User: How does a nanobody grip a site where greasy methionines lie among hydroxyl, amide and charged groups? The target is a PTS EIIB type-3 domain-containing protein.

Target sequence: MKKIYLFCSAGMSTSMLAQEMQNVADAHGLPLEVKAYSHSKIGDIVEQLHPDCILLGPQVKYLYEETNRRFKETAPVAVIDASDYGMMNGEKVLKTAIKLIKSFKK

Starting nanobody: EVQLQASGGGLVQPGGSLRLSCAASGISVSRLFMSWYRQAPGKQREVVATIDSDGTPKYQDSVEGRFTISRDMAKNTVYLQMNSLKPEDTAVYFCNAFDDDGRGGEYWGQGTQVTVSS

Co-folded model of the target and the binder:
């Protein structure tokens, strides 16, 4: 089971996107867990649950450099494209996360 | 404090038009990625249209060609012009914004009811 976790300033939109990504994964029979968490919990969640991919919502993209510096050796870190986030394009975000996981563990 | 105030809903006949407004305060719309969502009774809230901080619009397939999202920088307001309205467009409409510069915050306005009925 690969874990793809989204971190944001907490809100319905990020939970909606995570659910859309989970629906796409389930429809294709992919063993993926997609969950959304508050950005204030990045450290705790990453250290306790060990996600395979760390996605930041566009509203917290200012956290990218610190988050990547801290966790880049354990999981890929990326900022979700604002248009994909705003249009709830769960399929494209999921495909991006899968590519990051594959590239990370060569 | 950032606030969004949505307005302009109402009752119209099929084929009619309405313009929704989302007035922002506390931040310039030039910094915001703004969206219109809608939610019909018993259904999930869905995105209808977006306008990014550069002013580039995008639309859900079912409304493209009928709805236009735009903004007025002087009034710090985003609009949704809804033409050729259909009964399936009946919903509570919500504006949403997030700071595209990544200073945090996602904001929701209160809903405005749109009813398309004979």

Reply: It has to cover nonpolar surface while finding partners for the polar groups it buries. Every structure and outcome here is computed, and none is measured. Numbering runs sequentially along each chain, without an antibody scheme. Each variant is compared with the baseline, the best design so far.

User: So if I introduce Phe98Tyr and Gly105Ser in the binder's CDR3 loop, does predicted binding go down?

Reply: Yes, it drops. Phe98 sits against target Pro58, Gln59, Ala82 and Tyr85, while Gly105 grazes Ser9 and Gln59. The variant has no reliable pose, so its contacts are unknown. Either added hydroxyl might be hard to accommodate.

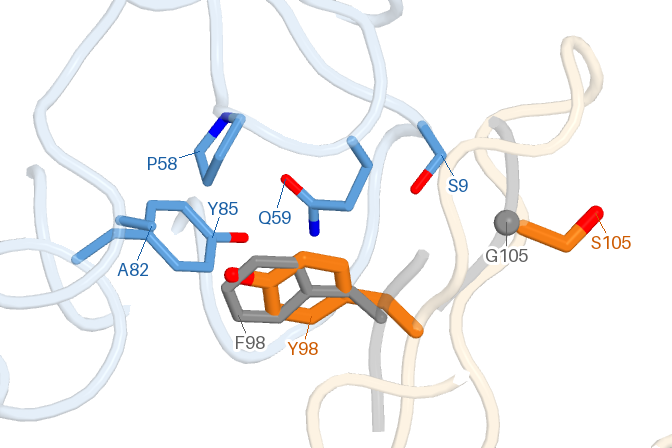
Phe98Tyr and Gly105Ser near target Ser9, Pro58, Gln59, Ala82 and Tyr85, with old side chains gray, new ones orange and target residues blue. These views use one predicted model apiece and draw its polar contacts as dashes; only those that persist from model to model count as bonds in the text.

User: With Phe98Leu and Gly104Ile, is modelled binding tightened or loosened?

Reply: Loosened, with no dependable pose. Leucine gives up the broad aromatic face at 98, and isoleucine may restrict the backbone at 104, which hydrogen-bonds to the backbone of target Gln59. Either could be responsible.

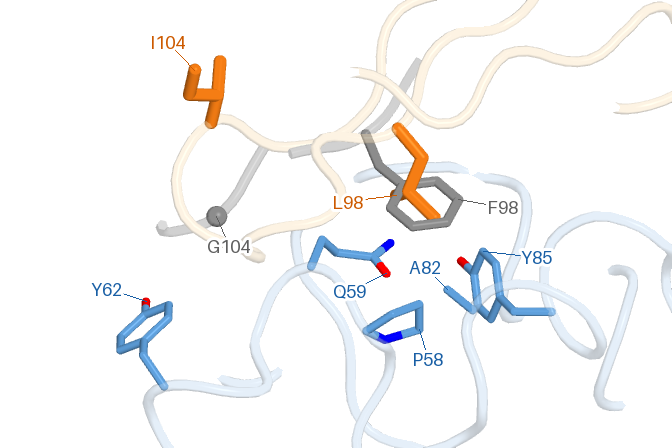
Phe98Leu and Gly104Ile near target Pro58, Gln59, Tyr62, Ala82 and Tyr85.

User: What does Gly104Asn alone do to predicted affinity?

Reply: It reduces it, and the pose becomes uncertain. Glycine permits close approach and unusual backbone angles, which may be what that bond to target Gln59 requires.

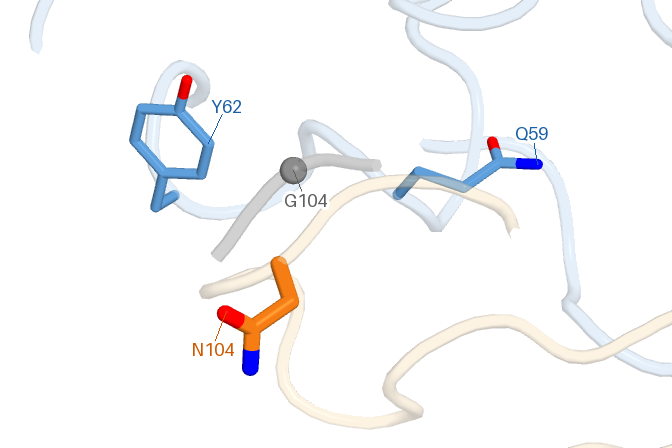
Gly104Asn beside target Gln59 and Tyr62.

User: If I introduce Asp100Ile and Gly105Thr, does computed binding fall?

Reply: Yes, it falls. Asp100 has a backbone-mediated hydrogen bond with target Lys61, and the variant yields no trustworthy pose to compare. Both losing variants with a side chain at 105 hint at limited room there, though neither isolates it.

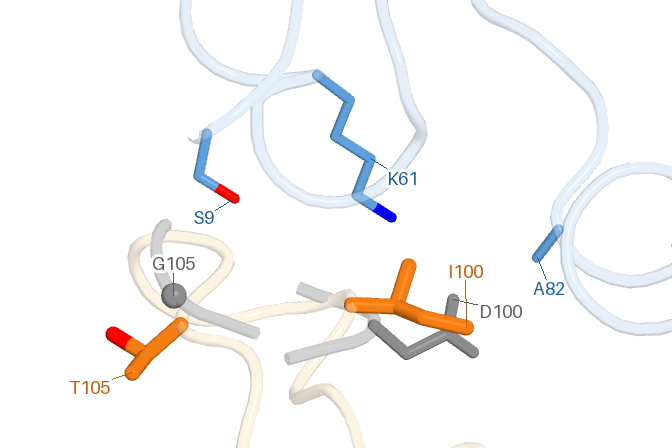
Asp100Ile and Gly105Thr near target Ser9, Lys61 and Ala82.

User: Does Gly102Asp tighten or loosen predicted binding?

Reply: It loosens it, leaving no clear pose. Gly102 skims the target from Pro58 to Tyr62. A carboxylate could in principle pair with Lys61, but it may instead crowd that stretch or distort the loop.

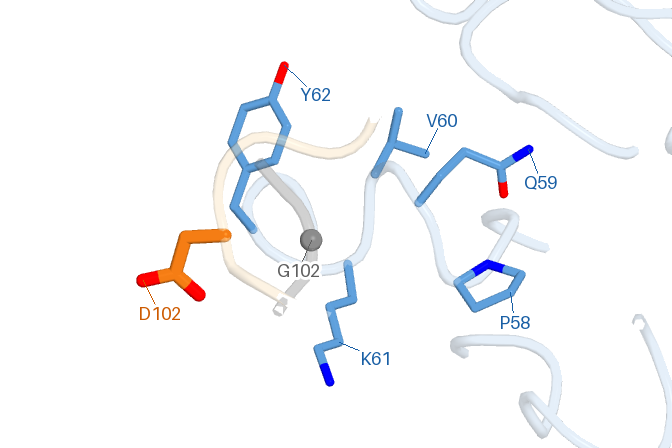
Gly102Asp, laid onto the baseline's pose, beside target Pro58 through Tyr62.

User: What do Asp100Ile and Asp101Tyr do to expected affinity?

Reply: They raise it, and this variant becomes the baseline. Ile100 loses the hydrogen bond to target Lys61 and only brushes that residue and Pro58. Asp101 grazed Lys61, whereas Tyr101 makes no lasting contact. Elsewhere, binder Arg103 now rests against target Tyr62. The loop may settle differently without its two charges, but neither substitution can take the credit alone.

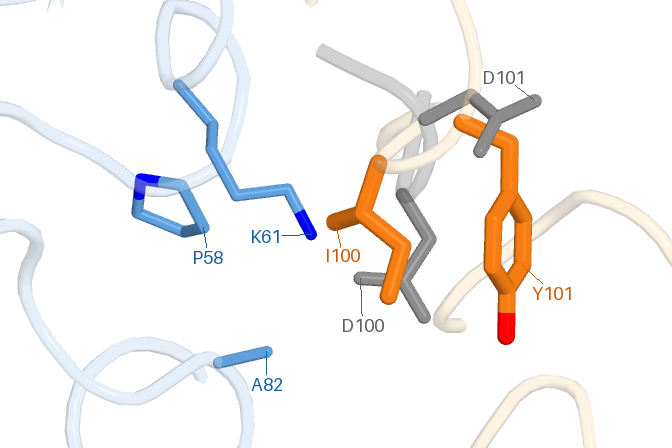
Asp100Ile and Asp101Tyr near target Pro58, Lys61 and Ala82.

User: So if I add Gly104Lys and Glu106Asp, does predicted binding go down?

Reply: Yes, sharply, and no reliable pose remains. Gly104 now lies lightly against target Ser9 and Gln59, where lysine would add bulk and charge. Glu106 lies against target Ala10 and hydrogen-bonds to Ser13, which the shorter aspartate may struggle to reach.

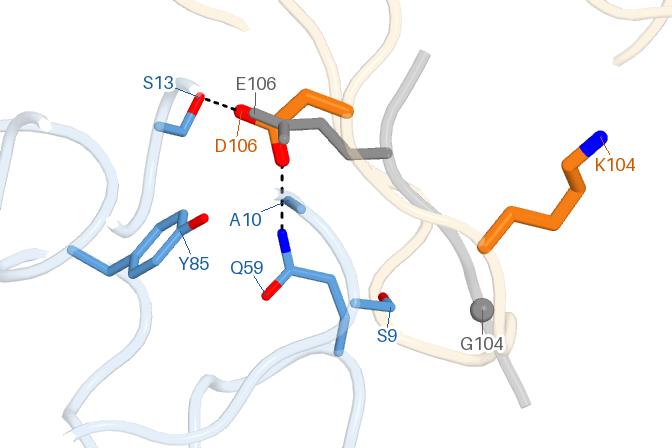
Gly104Lys and Glu106Asp near target Ser9, Ala10, Ser13, Gln59 and Tyr85.

User: With Thr50Leu in CDR2 and Ile100Leu, is modelled binding tighter or looser?

Reply: Tighter, so both are carried forward. Leu50 covers target Gly86 and Met87 as threonine did, but with a wholly nonpolar side chain. Leu100 nestles against target Pro58 and Ala82, where isoleucine made only glancing contact. Binder Phe98 gains Gly86, Phe33 loses Ser83 and Gly86, and Lys58 trades its hydrogen bond to Ser83 for packing. Better nonpolar fit at either position is a plausible cause.

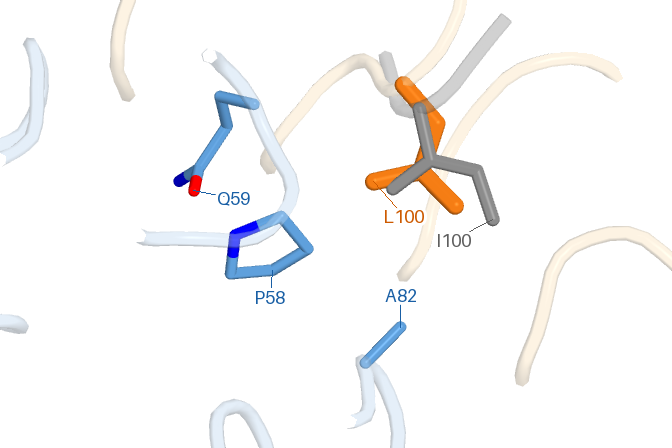
Ile100Leu beside target Pro58, Gln59 and Ala82.

User: What happens to predicted affinity with Leu50Glu and Glu106Asp?

Reply: It falls steeply, with no credible pose. Glutamate would put a charge against target Gly86 and Met87, and shortening residue 106 again risks the bond to Ser13. The two effects cannot be separated.

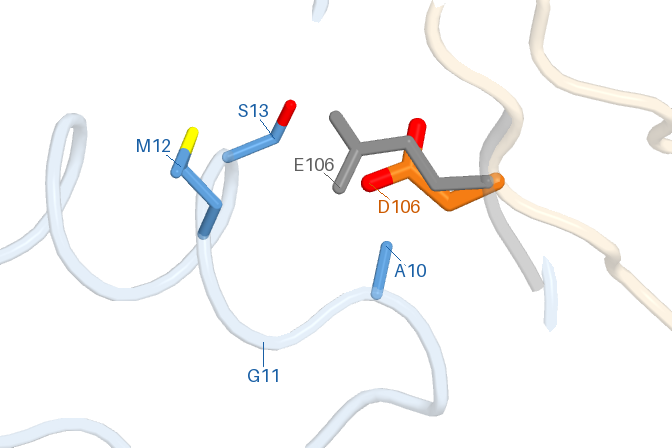
Glu106Asp, laid onto the baseline's pose, near target Ala10, Gly11, Met12 and Ser13.

User: If I introduce Leu50Phe and Tyr59Leu, does computed binding drop?

Reply: No, it holds about steady, and the baseline stays. Phe50 keeps target Gly86 and Met87 and reaches Ser83, while binder residue 59 only grazes Met87 either way. Hydrogen bonds appear from binder Ser35 to the Gly86 backbone and from Lys58 to Ser83, without evident benefit. Position 50 seems to have room for a ring.

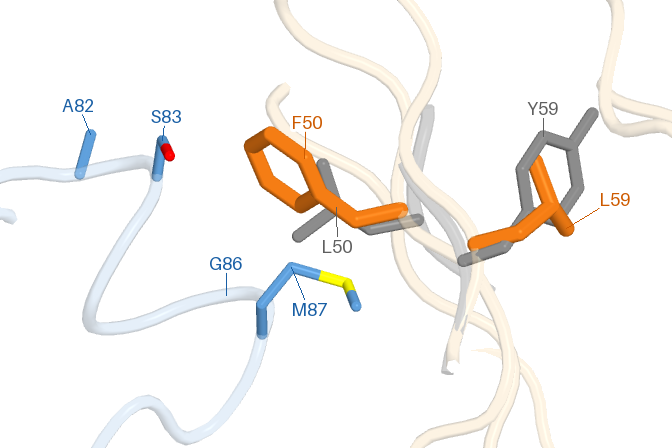
Leu50Phe and Tyr59Leu near target Ala82, Ser83, Gly86 and Met87.

User: Do Lys58Trp and Leu100Lys tighten or loosen predicted binding?

Reply: They loosen it greatly, and the pose is unresolved. Flexible Lys58 lies along target Ser83 and Met87, where a rigid indole may not fit. Lysine at 100 would bring charge to nonpolar Pro58 and Ala82, near the target's own Lys61. Either could hurt.

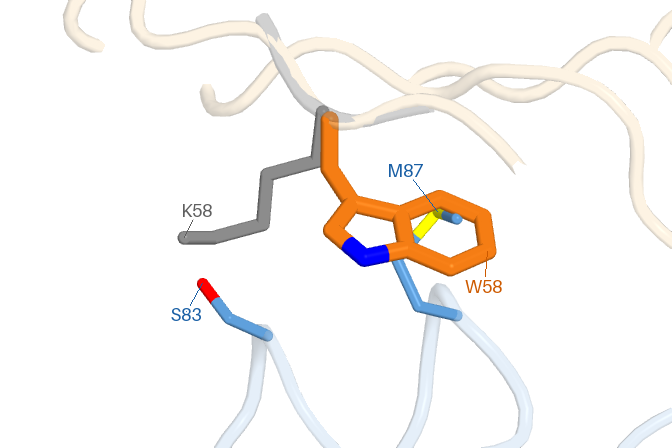
Lys58Trp, laid onto the baseline's pose, beside target Ser83 and Met87.

User: What does Asp99Thr do to expected affinity?

Reply: It raises it, giving a new baseline. Residue 99 only brushes target Gln59 before and after, but binder Glu106 gains hydrogen bonds to Gln59 and Tyr85. The effect looks indirect: removing a nearby negative charge or reshaping the loop may position the glutamate better.

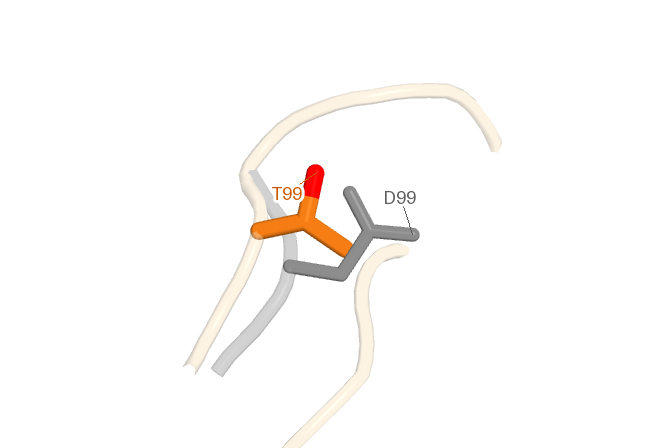
Asp99Thr, with no target residue close enough to be drawn.

User: So if I introduce Glu106Tyr, does predicted binding go down?

Reply: Yes, by a large margin, with no convincing pose. Glu106 touches target Ala10 and hydrogen-bonds to Ser13, Gln59 and Tyr85. A bulky ring with a hydroxyl probably cannot replace a carboxylate among those donors.

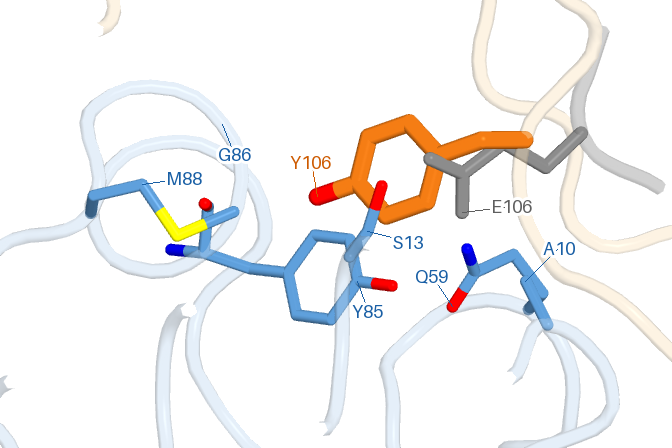
Glu106Tyr, laid onto the baseline's pose, near target Ala10, Ser13, Gln59 and Tyr85.

User: With Ser35Ala in CDR1, is modelled binding tightened or loosened?

Reply: Seemingly neither, so serine stays. It scarcely meets target Gly86, and alanine has no persistent contact. Binder Tyr37 loses target Met88 and Arg45 loses Met16, at little apparent cost. The hydroxyl looks dispensable.

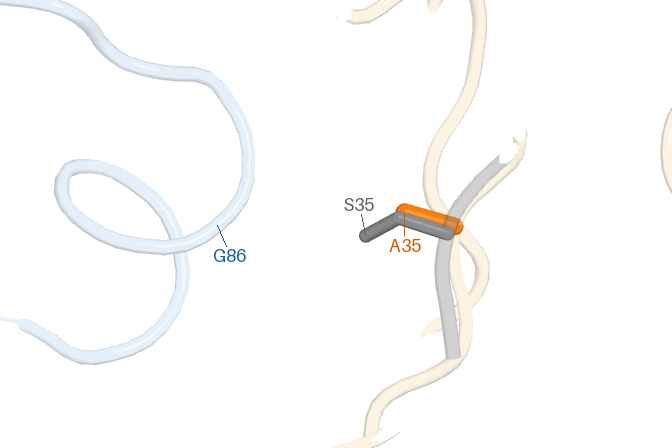
Ser35Ala beside target Gly86.

User: What do Leu50Val and Gly104Asp do to predicted affinity?

Reply: They reduce it greatly. Leu50 by now reaches target Ser83 as well as Gly86 and Met87, and the shorter valine loses Ser83. Asp104 gives up glycine's light touch on Gln59. Binder Phe98 loses Ala82, Tyr37 loses Met88 and Arg45 loses Met16. Phe33 regains Ser83 and Gly86, and Lys58 its hydrogen bond to Ser83, without making up the difference. Replacing Gly104 is suspect, given the earlier variants, but valine may contribute.

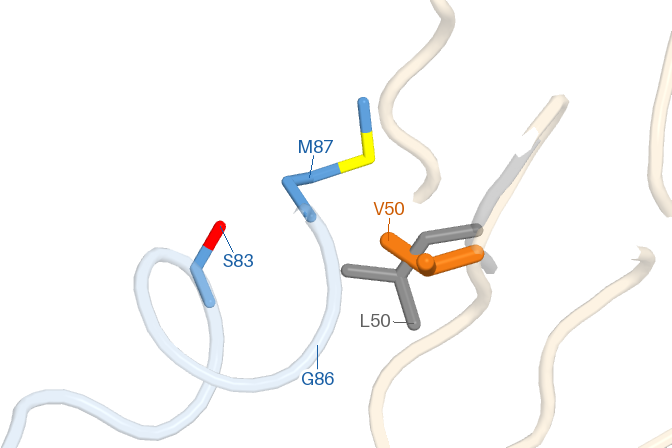
Leu50Val beside target Ser83, Gly86 and Met87.

User: If I introduce Gly105Gln and Glu106Asn, does computed binding fall?

Reply: Yes, it drops. Gln105 grazes target Gln59 much as glycine does, so a side chain can fit there. Asn106 keeps Ala10 and the hydrogen bond to Ser13 but loses those to Gln59 and Tyr85, although binder Leu100 picks up Ala82. The shorter, neutral residue at 106 is a likely cause, though it is not isolated.

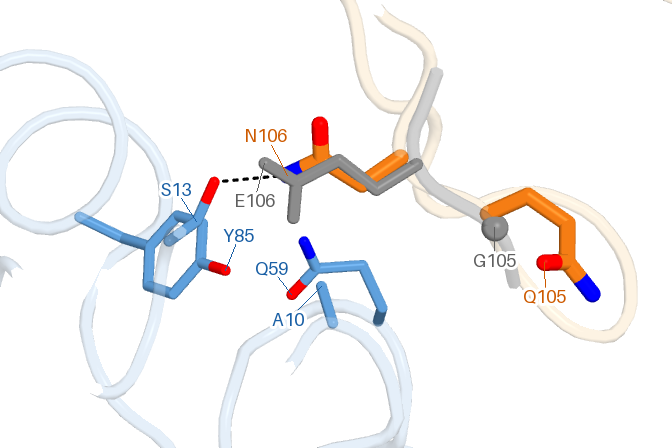
Gly105Gln and Glu106Asn near target Ala10, Ser13, Gln59 and Tyr85.

User: Which design comes out best overall?

Reply: The one carrying Thr50Leu, Asp99Thr, Asp100Leu and Asp101Tyr. It is predicted to bind far better than the start, with a confidently modelled interface.

Final sequence: EVQLQASGGGLVQPGGSLRLSCAASGISVSRLFMSWYRQAPGKQREVVALIDSDGTPKYQDSVEGRFTISRDMAKNTVYLQMNSLKPEDTAVYFCNAFTLYGRGGEYWGQGTQVTVSS

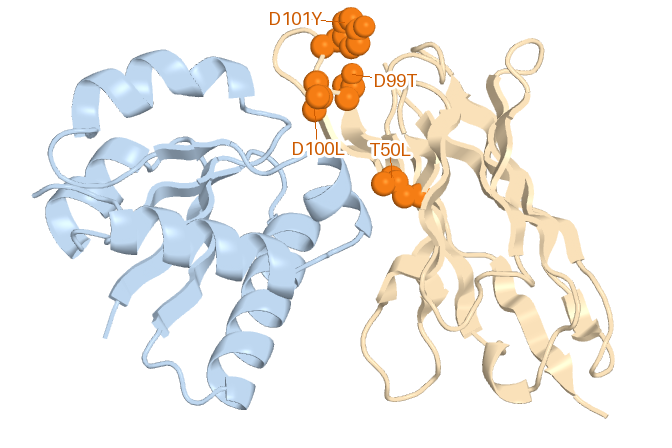
The whole final complex, with the target pale blue, the binder pale orange and side chains that differ from the start as orange spheres.

User: What does this target want from a binder?

Reply: The predictions favor broad nonpolar cover with a polar anchor. Binder Phe98 spans target Pro58, Gln59, Ala82, Tyr85 and Gly86. Leucine suits position 100 beside Pro58, and leucine or phenylalanine suits position 50 over Ser83, Gly86 and Met87, with Lys58 alongside. Framework residues Tyr37, Arg45, Val47 and Trp108 cover the target's methionines, while binder Phe33 meets Ala82 and Arg103 meets Tyr62. The anchor is Glu106, whose length and carboxylate appear suited to target Ser13, Gln59 and Tyr85.

The predictions also favor glycine at binder positions 102 and 104, and neutral residues in place of the aspartates at 99 to 101. They disfavor tyrosine at 106. With less certainty, because those substitutions come in pairs, they argue against shortening Glu106, replacing Phe98, Lys58 or Gly105, and putting charge at 50 or 100.